Designing a minibinder for a bacterial adenylyltransferase/cytidyltransferase family protein

This site mixes aromatic and aliphatic side chains with backbone polar groups and charges of both signs. A binder has to cover the greasy surfaces while replacing the hydrogen bonds that the polar groups would otherwise make with water.

The target is a bacterial adenylyltransferase/cytidyltransferase family protein: MRTLDKLQSLEALAEQRERWRREGRTVALANGVFDLLHVGHVRYLEGARALADVLVVAVNSDASTRAYKGPGRPIIPENERAELVAALACTDAVLVFDEPNVRGIIRALRPDVHVKGTDYTPDTIPEADEVCAYGGRTAVSGDPKDHSTTALAARLKP

The starting binder has 64 residues: MTFDEMLEELEQLYIAGETYEAQEFARLVMAAAKTPEEKEQVKRVVIDYSDFPDSPFVIEIQRN

Folding the sequences together gives this model.
């Protein structure tokens, strides 16, 4: 599948979601701004893909990002951010959204798993209530938590 | 390590995908901040590299 073919409207994805359901394929939903893409984003999305047969990624629009981060952000326009995410081998579909969170997308797609980054623990994912209501689950993916900042802390001492 | 060097190191942790380490280091840099301007600089780096407005960590950092 070509990169730009992965970019879909929510309406088109809702139809595709029903085809995947009939095929018995599970769906993971991941979301984020993805401004200035880096390896942490890749690890997050690859981990999300490993939890399901299909990975859908929701990318914040420029307007949604600006409402959150303020003027001069995002640095990369939404169409380019979405294309970069779609170029990743782990990504099966991408949509852009204007809302501050993915609750509406969750209601429309009813993913089998909603995946957040390591900013969260399983008990701090705010959308968990909507996901659990239809029998879905939430998960955390990304950088392993087996590191220490002790060496960096030592560099702060005079 | 100067405060500016701490901010650069924080940014490098995010760029390297070391998000957990970046969050831990951001707390240390925030504790080292001596002025409101320095606190705002830490917040700016954290917000710039965040993907989630409702992140518990982002909320924590912004309360400083």
């Amino acid at each position: 599948m070509r990169t730009l073919d992965k970019l879909q409207s929510l309406e088109a994805l809702a139809e595709q979601r029903e085809r995947w359901r009939r095929e018995g394929r599970t769906v993971a939903l991941a979301n984020g701004v993805f401004d200035l893409l880096h390896v942490g984003h890749v690890r997050y999305l690859e981990g999300a893909r490993a939890l399901a047969d299909v990975l859908v990624v929701a990318v914040n629009s420029d307007a949604s990002t600006r409402a959150y981060k303020g003027p001069g952000r995002p640095i990369i326009p939404e169409n380019e951010r979405a294309e970069l995410v779609a170029a990743l081998a782990c990504t099966d579909a991408v949509l852009v959204f204007d809302e501050p969170n993915v609750r509406g997308i969750i209601r429309a797609l009813r993913p089998d798993v909603h995946v957040k980054g390591t900013d969260y623990t399983p008990d701090t994912i705010p959308e968990a209530d909507e996901v659990c209501a239809y029998g879905g689950r939430t998960a955390v993916s990304g950088d392993p938590k087996d590191h220490s900042t002790t060496a960096l802390a030592a560099r702060l001492k005079p | 390590m100067t405060f500016d060097e701490m901010l650069e190191e924080l940014e490098q942790l995010y760029i390297a995908g070391e998000t957990y380490e970046a969050q831990e280091f951001a707390r240390l840099v925030m504790a080292a901040a001596k002025t409101p301007e320095e606190k705002e600089q830490v917040k700016r780096v954290v917000i710039d590299y965040s993907d989630f407005p409702d992140s518990p960590f982002v909320i924590e950092i912004q309360r400083n």

Every structure and outcome here reflects how a prediction model sees the interface, and none is a laboratory measurement. Each mutant is built from and compared with the working design, the best binder so far. Edits always refer to binder residues.

1. What does M1D/D51H do to the starting design? Result: It comes out far behind in the prediction, with no reliable bound pose. Binder M1 rests against target R155, while loop residue D51 hydrogen-bonds to target H41 and the backbone of V33 and F34. Histidine probably cannot replace a carboxylate among those backbone groups, though either edit could be responsible.

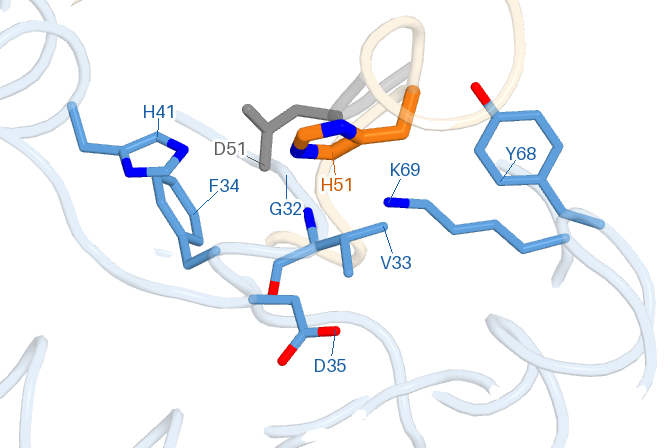
D51H overlaid on the earlier pose near target V33, F34 and H41, with the old side chain gray, the new one orange and target residues blue. Here and below, any dashes link polar atoms that lie close in one sampled model; only those that persist from model to model count as bonds in the text.

2. How does D48Y/D51H fare? Result: It also scores far below the working design and cannot be placed confidently. D48Y removes the charge behind a salt bridge from the binder's third helix to target R73. D51H is the shared suspect in both mutants, but it has not been isolated.

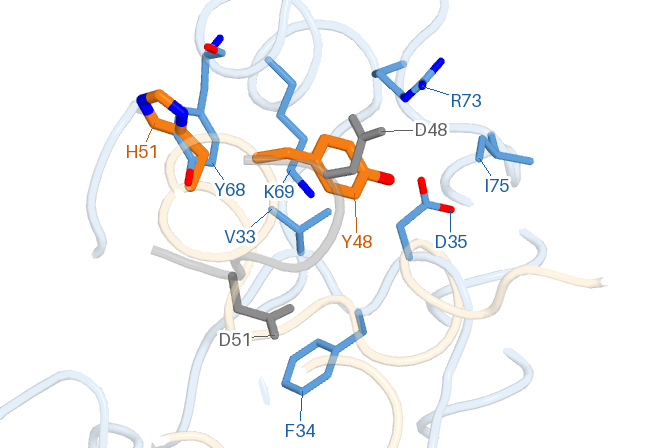
D48Y/D51H overlaid on the earlier pose near target V33, F34, K69 and R73.

3. What follows from Y14A/P56N? Result: It scores about level, so the working design stays. Binder position 14 only grazes target H38 with either side chain. N56 gives up proline's contact with target Y120 but hydrogen-bonds to T124. Elsewhere, gained and lost contacts may roughly cancel.

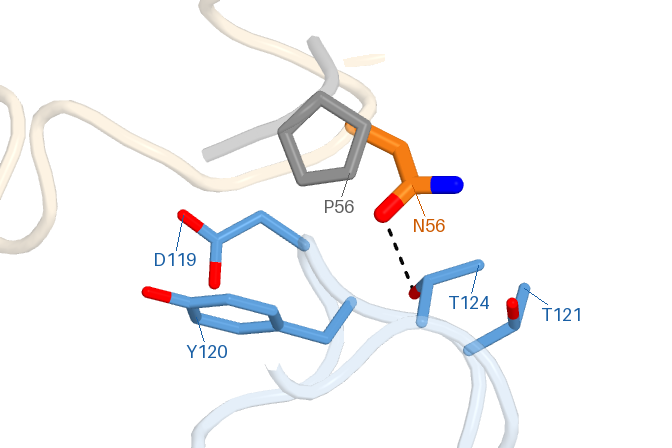
P56N beside target Y120 and T124.

4. How does G17E/D54E compare? Result: It is expected to be a much weaker binder, and its pose is uncertain. Binder G17 sits in a loop close to target V39 and G40, where glutamate may not fit. Lengthening binder D54 could also disturb its hydrogen bond to target Y120, beside the acidic E127.

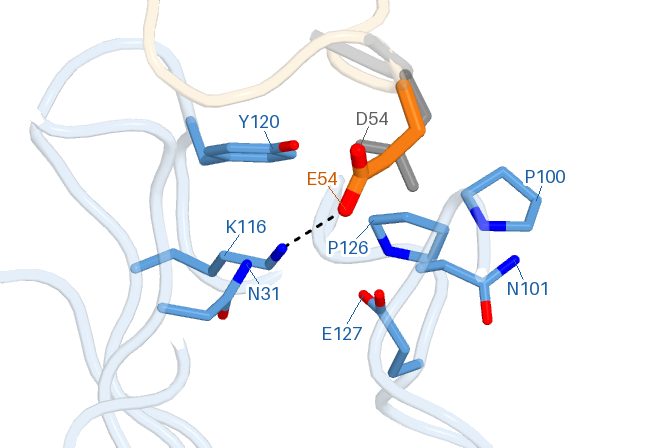
D54E among target K116, Y120, P126 and E127.

5. What happens with E18R? Result: This mutant comes out ahead in the prediction and becomes the working design. Loop residue E18 puts a negative charge near target D143. Arginine makes only slight contact there, but the backbones of binder T19 and Y20 now hydrogen-bond to D143. Relief of repulsion probably lets this segment settle.

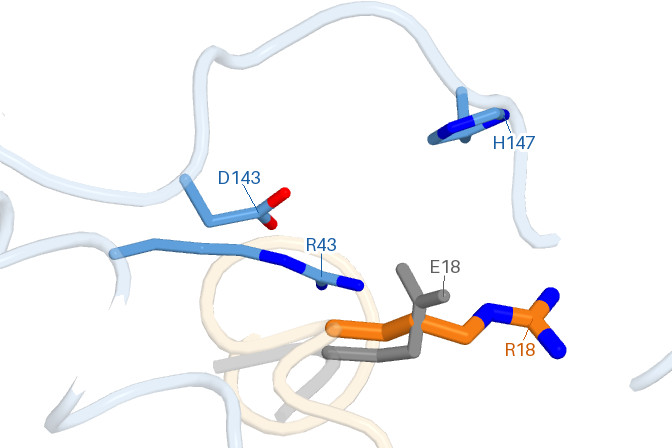
E18R near target R43, D143 and H147.

6. What is the effect of Y14F/F52P? Result: The pair is expected to reduce affinity sharply, and no dependable pose emerges. Binder F52 lies in a pocket formed by target N31, Y44, K116, G117 and Y120. Proline would fill less of it and constrain the loop. Y14F seems the milder edit, since Y14 bonds to target H38 through its backbone.

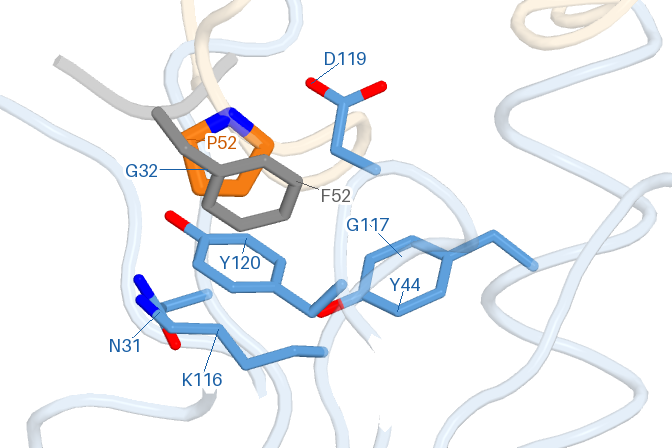
F52P overlaid on the earlier pose among target N31, Y44, K116 and Y120.

7. How does Y20Q fare? Result: It scores far below the working design, without a trustworthy pose. Y20, in the binder's second helix, lies against target K145 and bonds through its backbone to D143. In this sequence, glutamine apparently cannot make up for the lost ring.

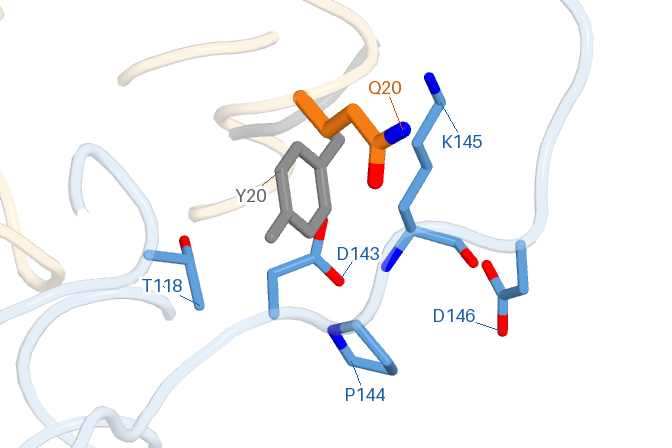
Y20Q overlaid on the earlier pose near target D143, P144 and K145.

8. What does F52W/S55D do? Result: It is expected to enhance affinity, and both edits are carried forward. W52 keeps the pocket contacts and adds a hydrogen bond to the target's N31 backbone, which a phenyl ring cannot donate. D55 loses serine's hydrogen bond to target D119 and brings a like charge near it, while binder D54 gains a salt bridge to target K116. Tryptophan is a plausible source of the gain, but the edits are not separated.

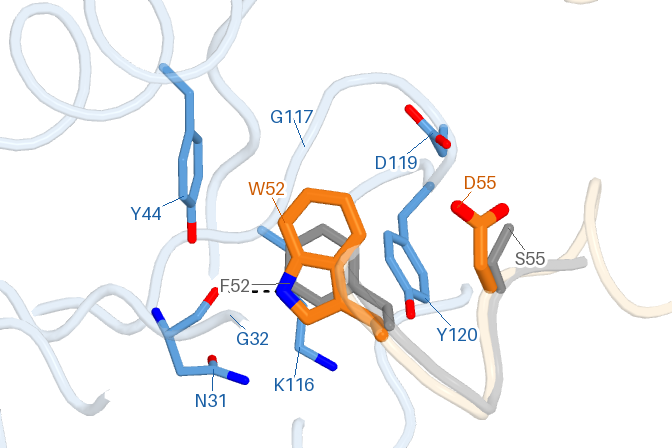
F52W/S55D among target N31, Y44, K116, D119 and Y120.

9. Where does Y20Q/W52D stand? Result: The prediction puts it far behind. D52 forms a salt bridge with target K116, but gives up the aromatic packing and sits near the acidic E127. Binder Q20 shifts to target T118, and the backbone bonds to D143 disappear. The new polar contacts seem a poor exchange for these losses.

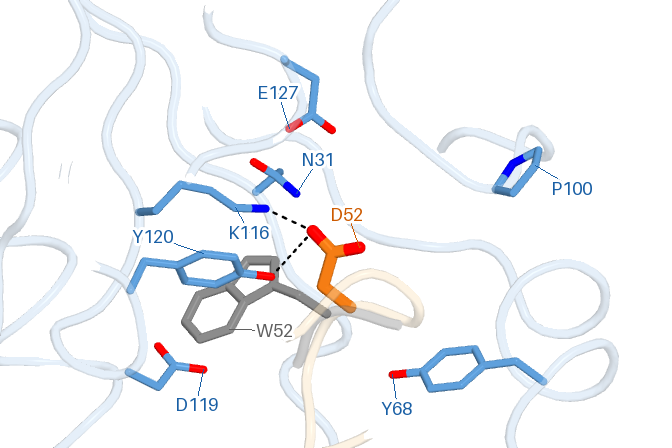
W52D near target K116, Y120 and E127.

10. What comes of Q23T? Result: Predicted binding is essentially unchanged, and the edit is not kept. Q23, in the binder's second helix, hydrogen-bonds to target D119, which the shorter threonine hardly reaches. That bond appears to contribute little here.

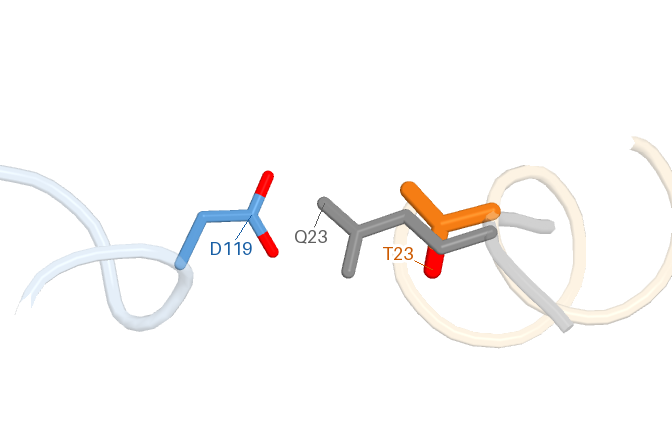
Q23T beside target D119.

11. How does E9Q/D54F compare? Result: It is expected to hurt greatly, leaving the pose unresolved. Both edits remove salt-bridging charges: binder E9 pairs with target R155, and binder D54 with target K116. Phenylalanine also lacks a polar group for target Y120. Either loss could dominate.

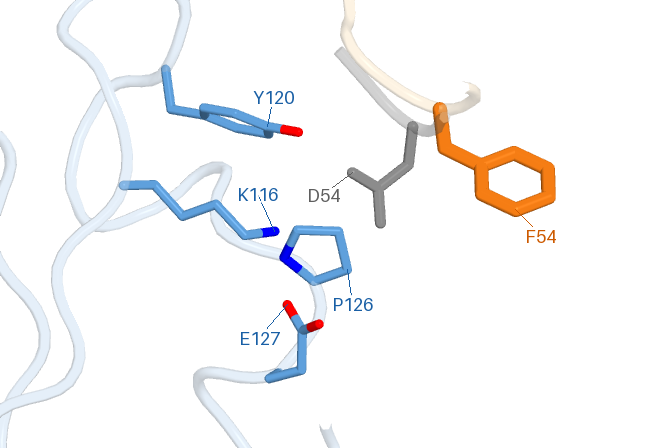
D54F overlaid on the earlier pose near target K116, Y120 and E127.

12. What happens with A16Y/G17E? Result: The mutant scores far below the working design. Y16 finds no stable partner, and although E17 meets target V39, binder T19 and Y20 lose their backbone bonds to target D143. Together with mutant 4, this suggests that bulk or negative charge at position 17 unsettles the loop, though neither mutant isolates it.

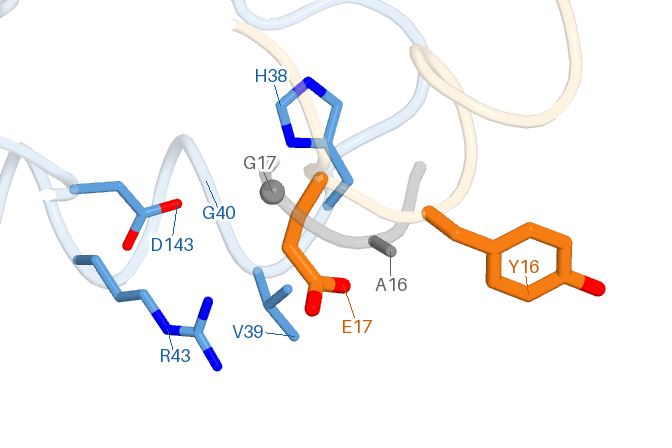
A16Y/G17E near target V39, R43 and D143.

13. What is the effect of Y20Q/Q23H? Result: It is expected to be a stronger binder and becomes the working design. Q20 hydrogen-bonds to target T118 and D119, retains the backbone bond to D143, and lies along D143, P144 and K145. Binder H23 both bonds to and rests against target D119. Given mutants 7 and 9, glutamine's value seems to depend on its surroundings, perhaps needing H23 and an occupied aromatic pocket.

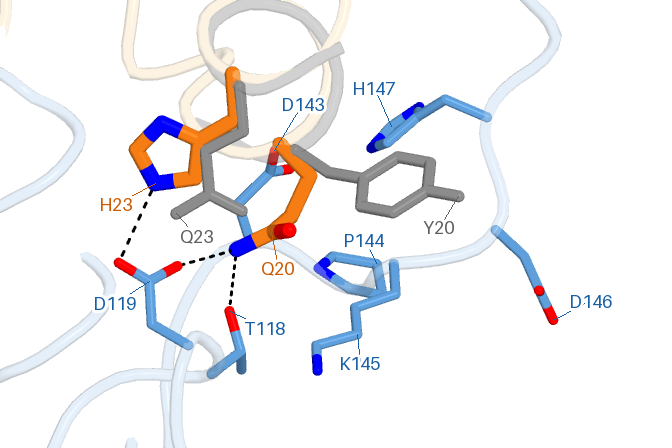
Y20Q/Q23H near target T118, D119, D143 and K145.

14. How does Y14W/A16T fare? Result: It comes out behind in the prediction. In the binder's first helix, W14 keeps the backbone bond to target H38 and T16 adds one to target R43. However, binder T19 loses its bond to target D143, and binder Q20 its bond to target D119. The larger residues may nudge the neighboring helix out of place.

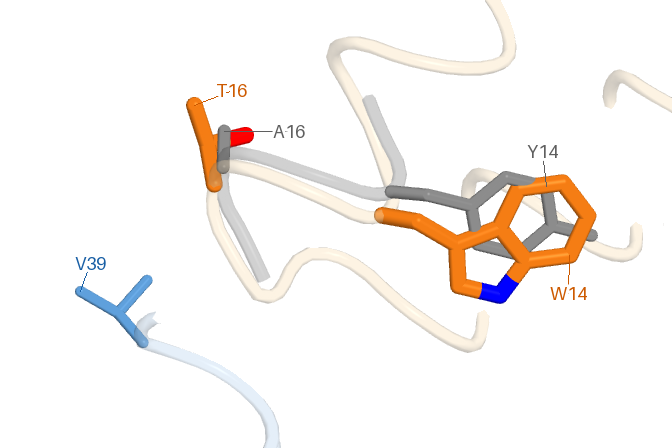
Y14W/A16T with target V39.

15. What follows from E24D/S50D? Result: A large drop in affinity is expected. D24 adds a hydrogen bond to target T149, and D50 keeps serine's bonds to target Y68 and K69, so the local contacts do not explain it. Farther away, binder L13 leaves target L152 and binder W52 loses a backbone bond to target Y68, which may contribute.

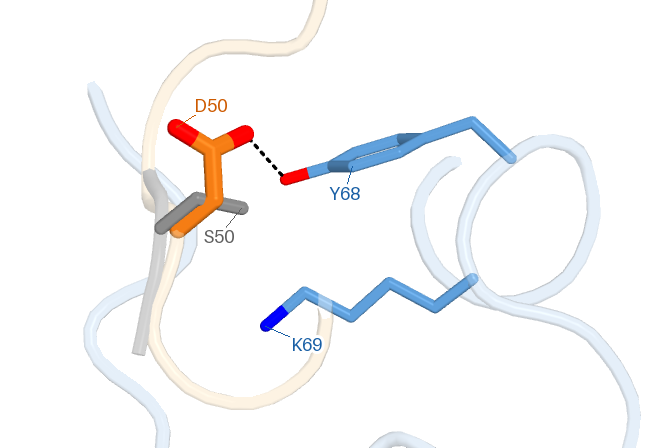
S50D beside target Y68 and K69.

16. What does I47Y/D55P do? Result: It scores far below the working design, with no convincing bound arrangement. Binder I47 lies against target K69, where tyrosine may be too bulky. Binder D55 bonds through its backbone to target Y120, and proline, being rigid and lacking an amide hydrogen, could disrupt that link.

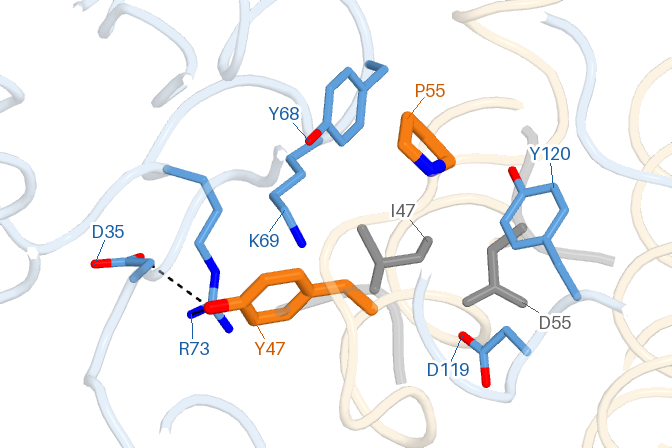
I47Y/D55P overlaid on the earlier pose near target K69, D119 and Y120.

17. Where does R18E/D55G stand? Result: It is expected to be a weaker binder. G55 keeps the backbone bond to target Y120 but no longer touches D119. With glutamate back at 18, binder T19 and Q20 lose their backbone bonds to target D143. This mirrors mutant 5 and fits charge repulsion, although glycine may share the blame.

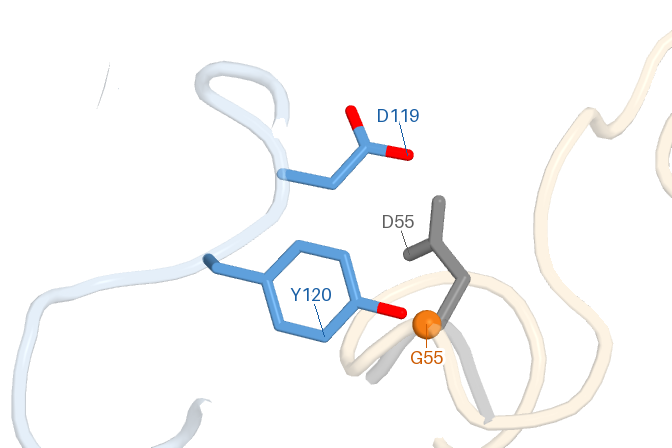
D55G beside target D119 and Y120.

The best design overall is mutant 13, which carries E18R/Y20Q/Q23H/F52W/S55D. It comes out far ahead of the start in the prediction, with a confidently modelled interface.

Its sequence is: MTFDEMLEELEQLYIAGRTQEAHEFARLVMAAAKTPEEKEQVKRVVIDYSDWPDDPFVIEIQRN

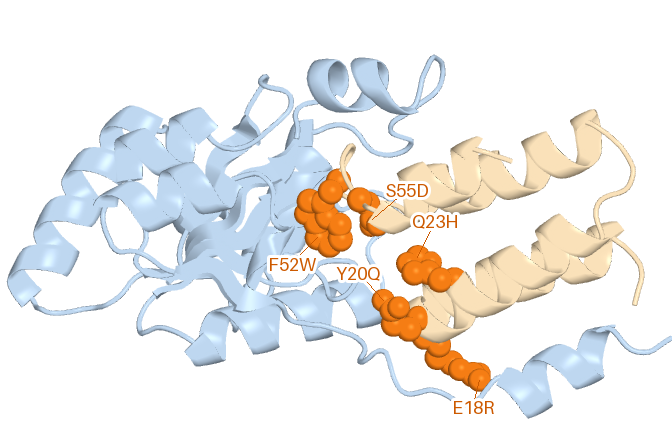
The final complex, with the target pale blue, the binder pale orange and side chains that differ from the start as orange spheres.

For this target, the predictions favor an interface centered on the binder's loop at positions 50 to 55. Position 52 suits a large aromatic residue, with tryptophan in the best design filling the pocket at target Y44, K116 and Y120. Aspartates flank it, D51 reaching target H41 and the V33 and F34 backbone, and D54 pairing with target K116. Binder E9 and D48 supply salt bridges to target R155 and R73. The hydrophobic binder residues M6, L13, F25 and L28 cover the target helix bearing L152 and L156, although no edit tests them.

Near target D143, the predictions prefer arginine to glutamate at binder position 18, with the backbone of 19 and 20 placed to hydrogen-bond. Glutamine at 20 is favored only in the company of H23 and W52. The changes to avoid, mostly judged from paired edits, are acids at 17 or 18, extra bulk at 16, replacement of D51 or D54, loss of the ring at 52, proline at 52 or 55, and the combination E24D/S50D.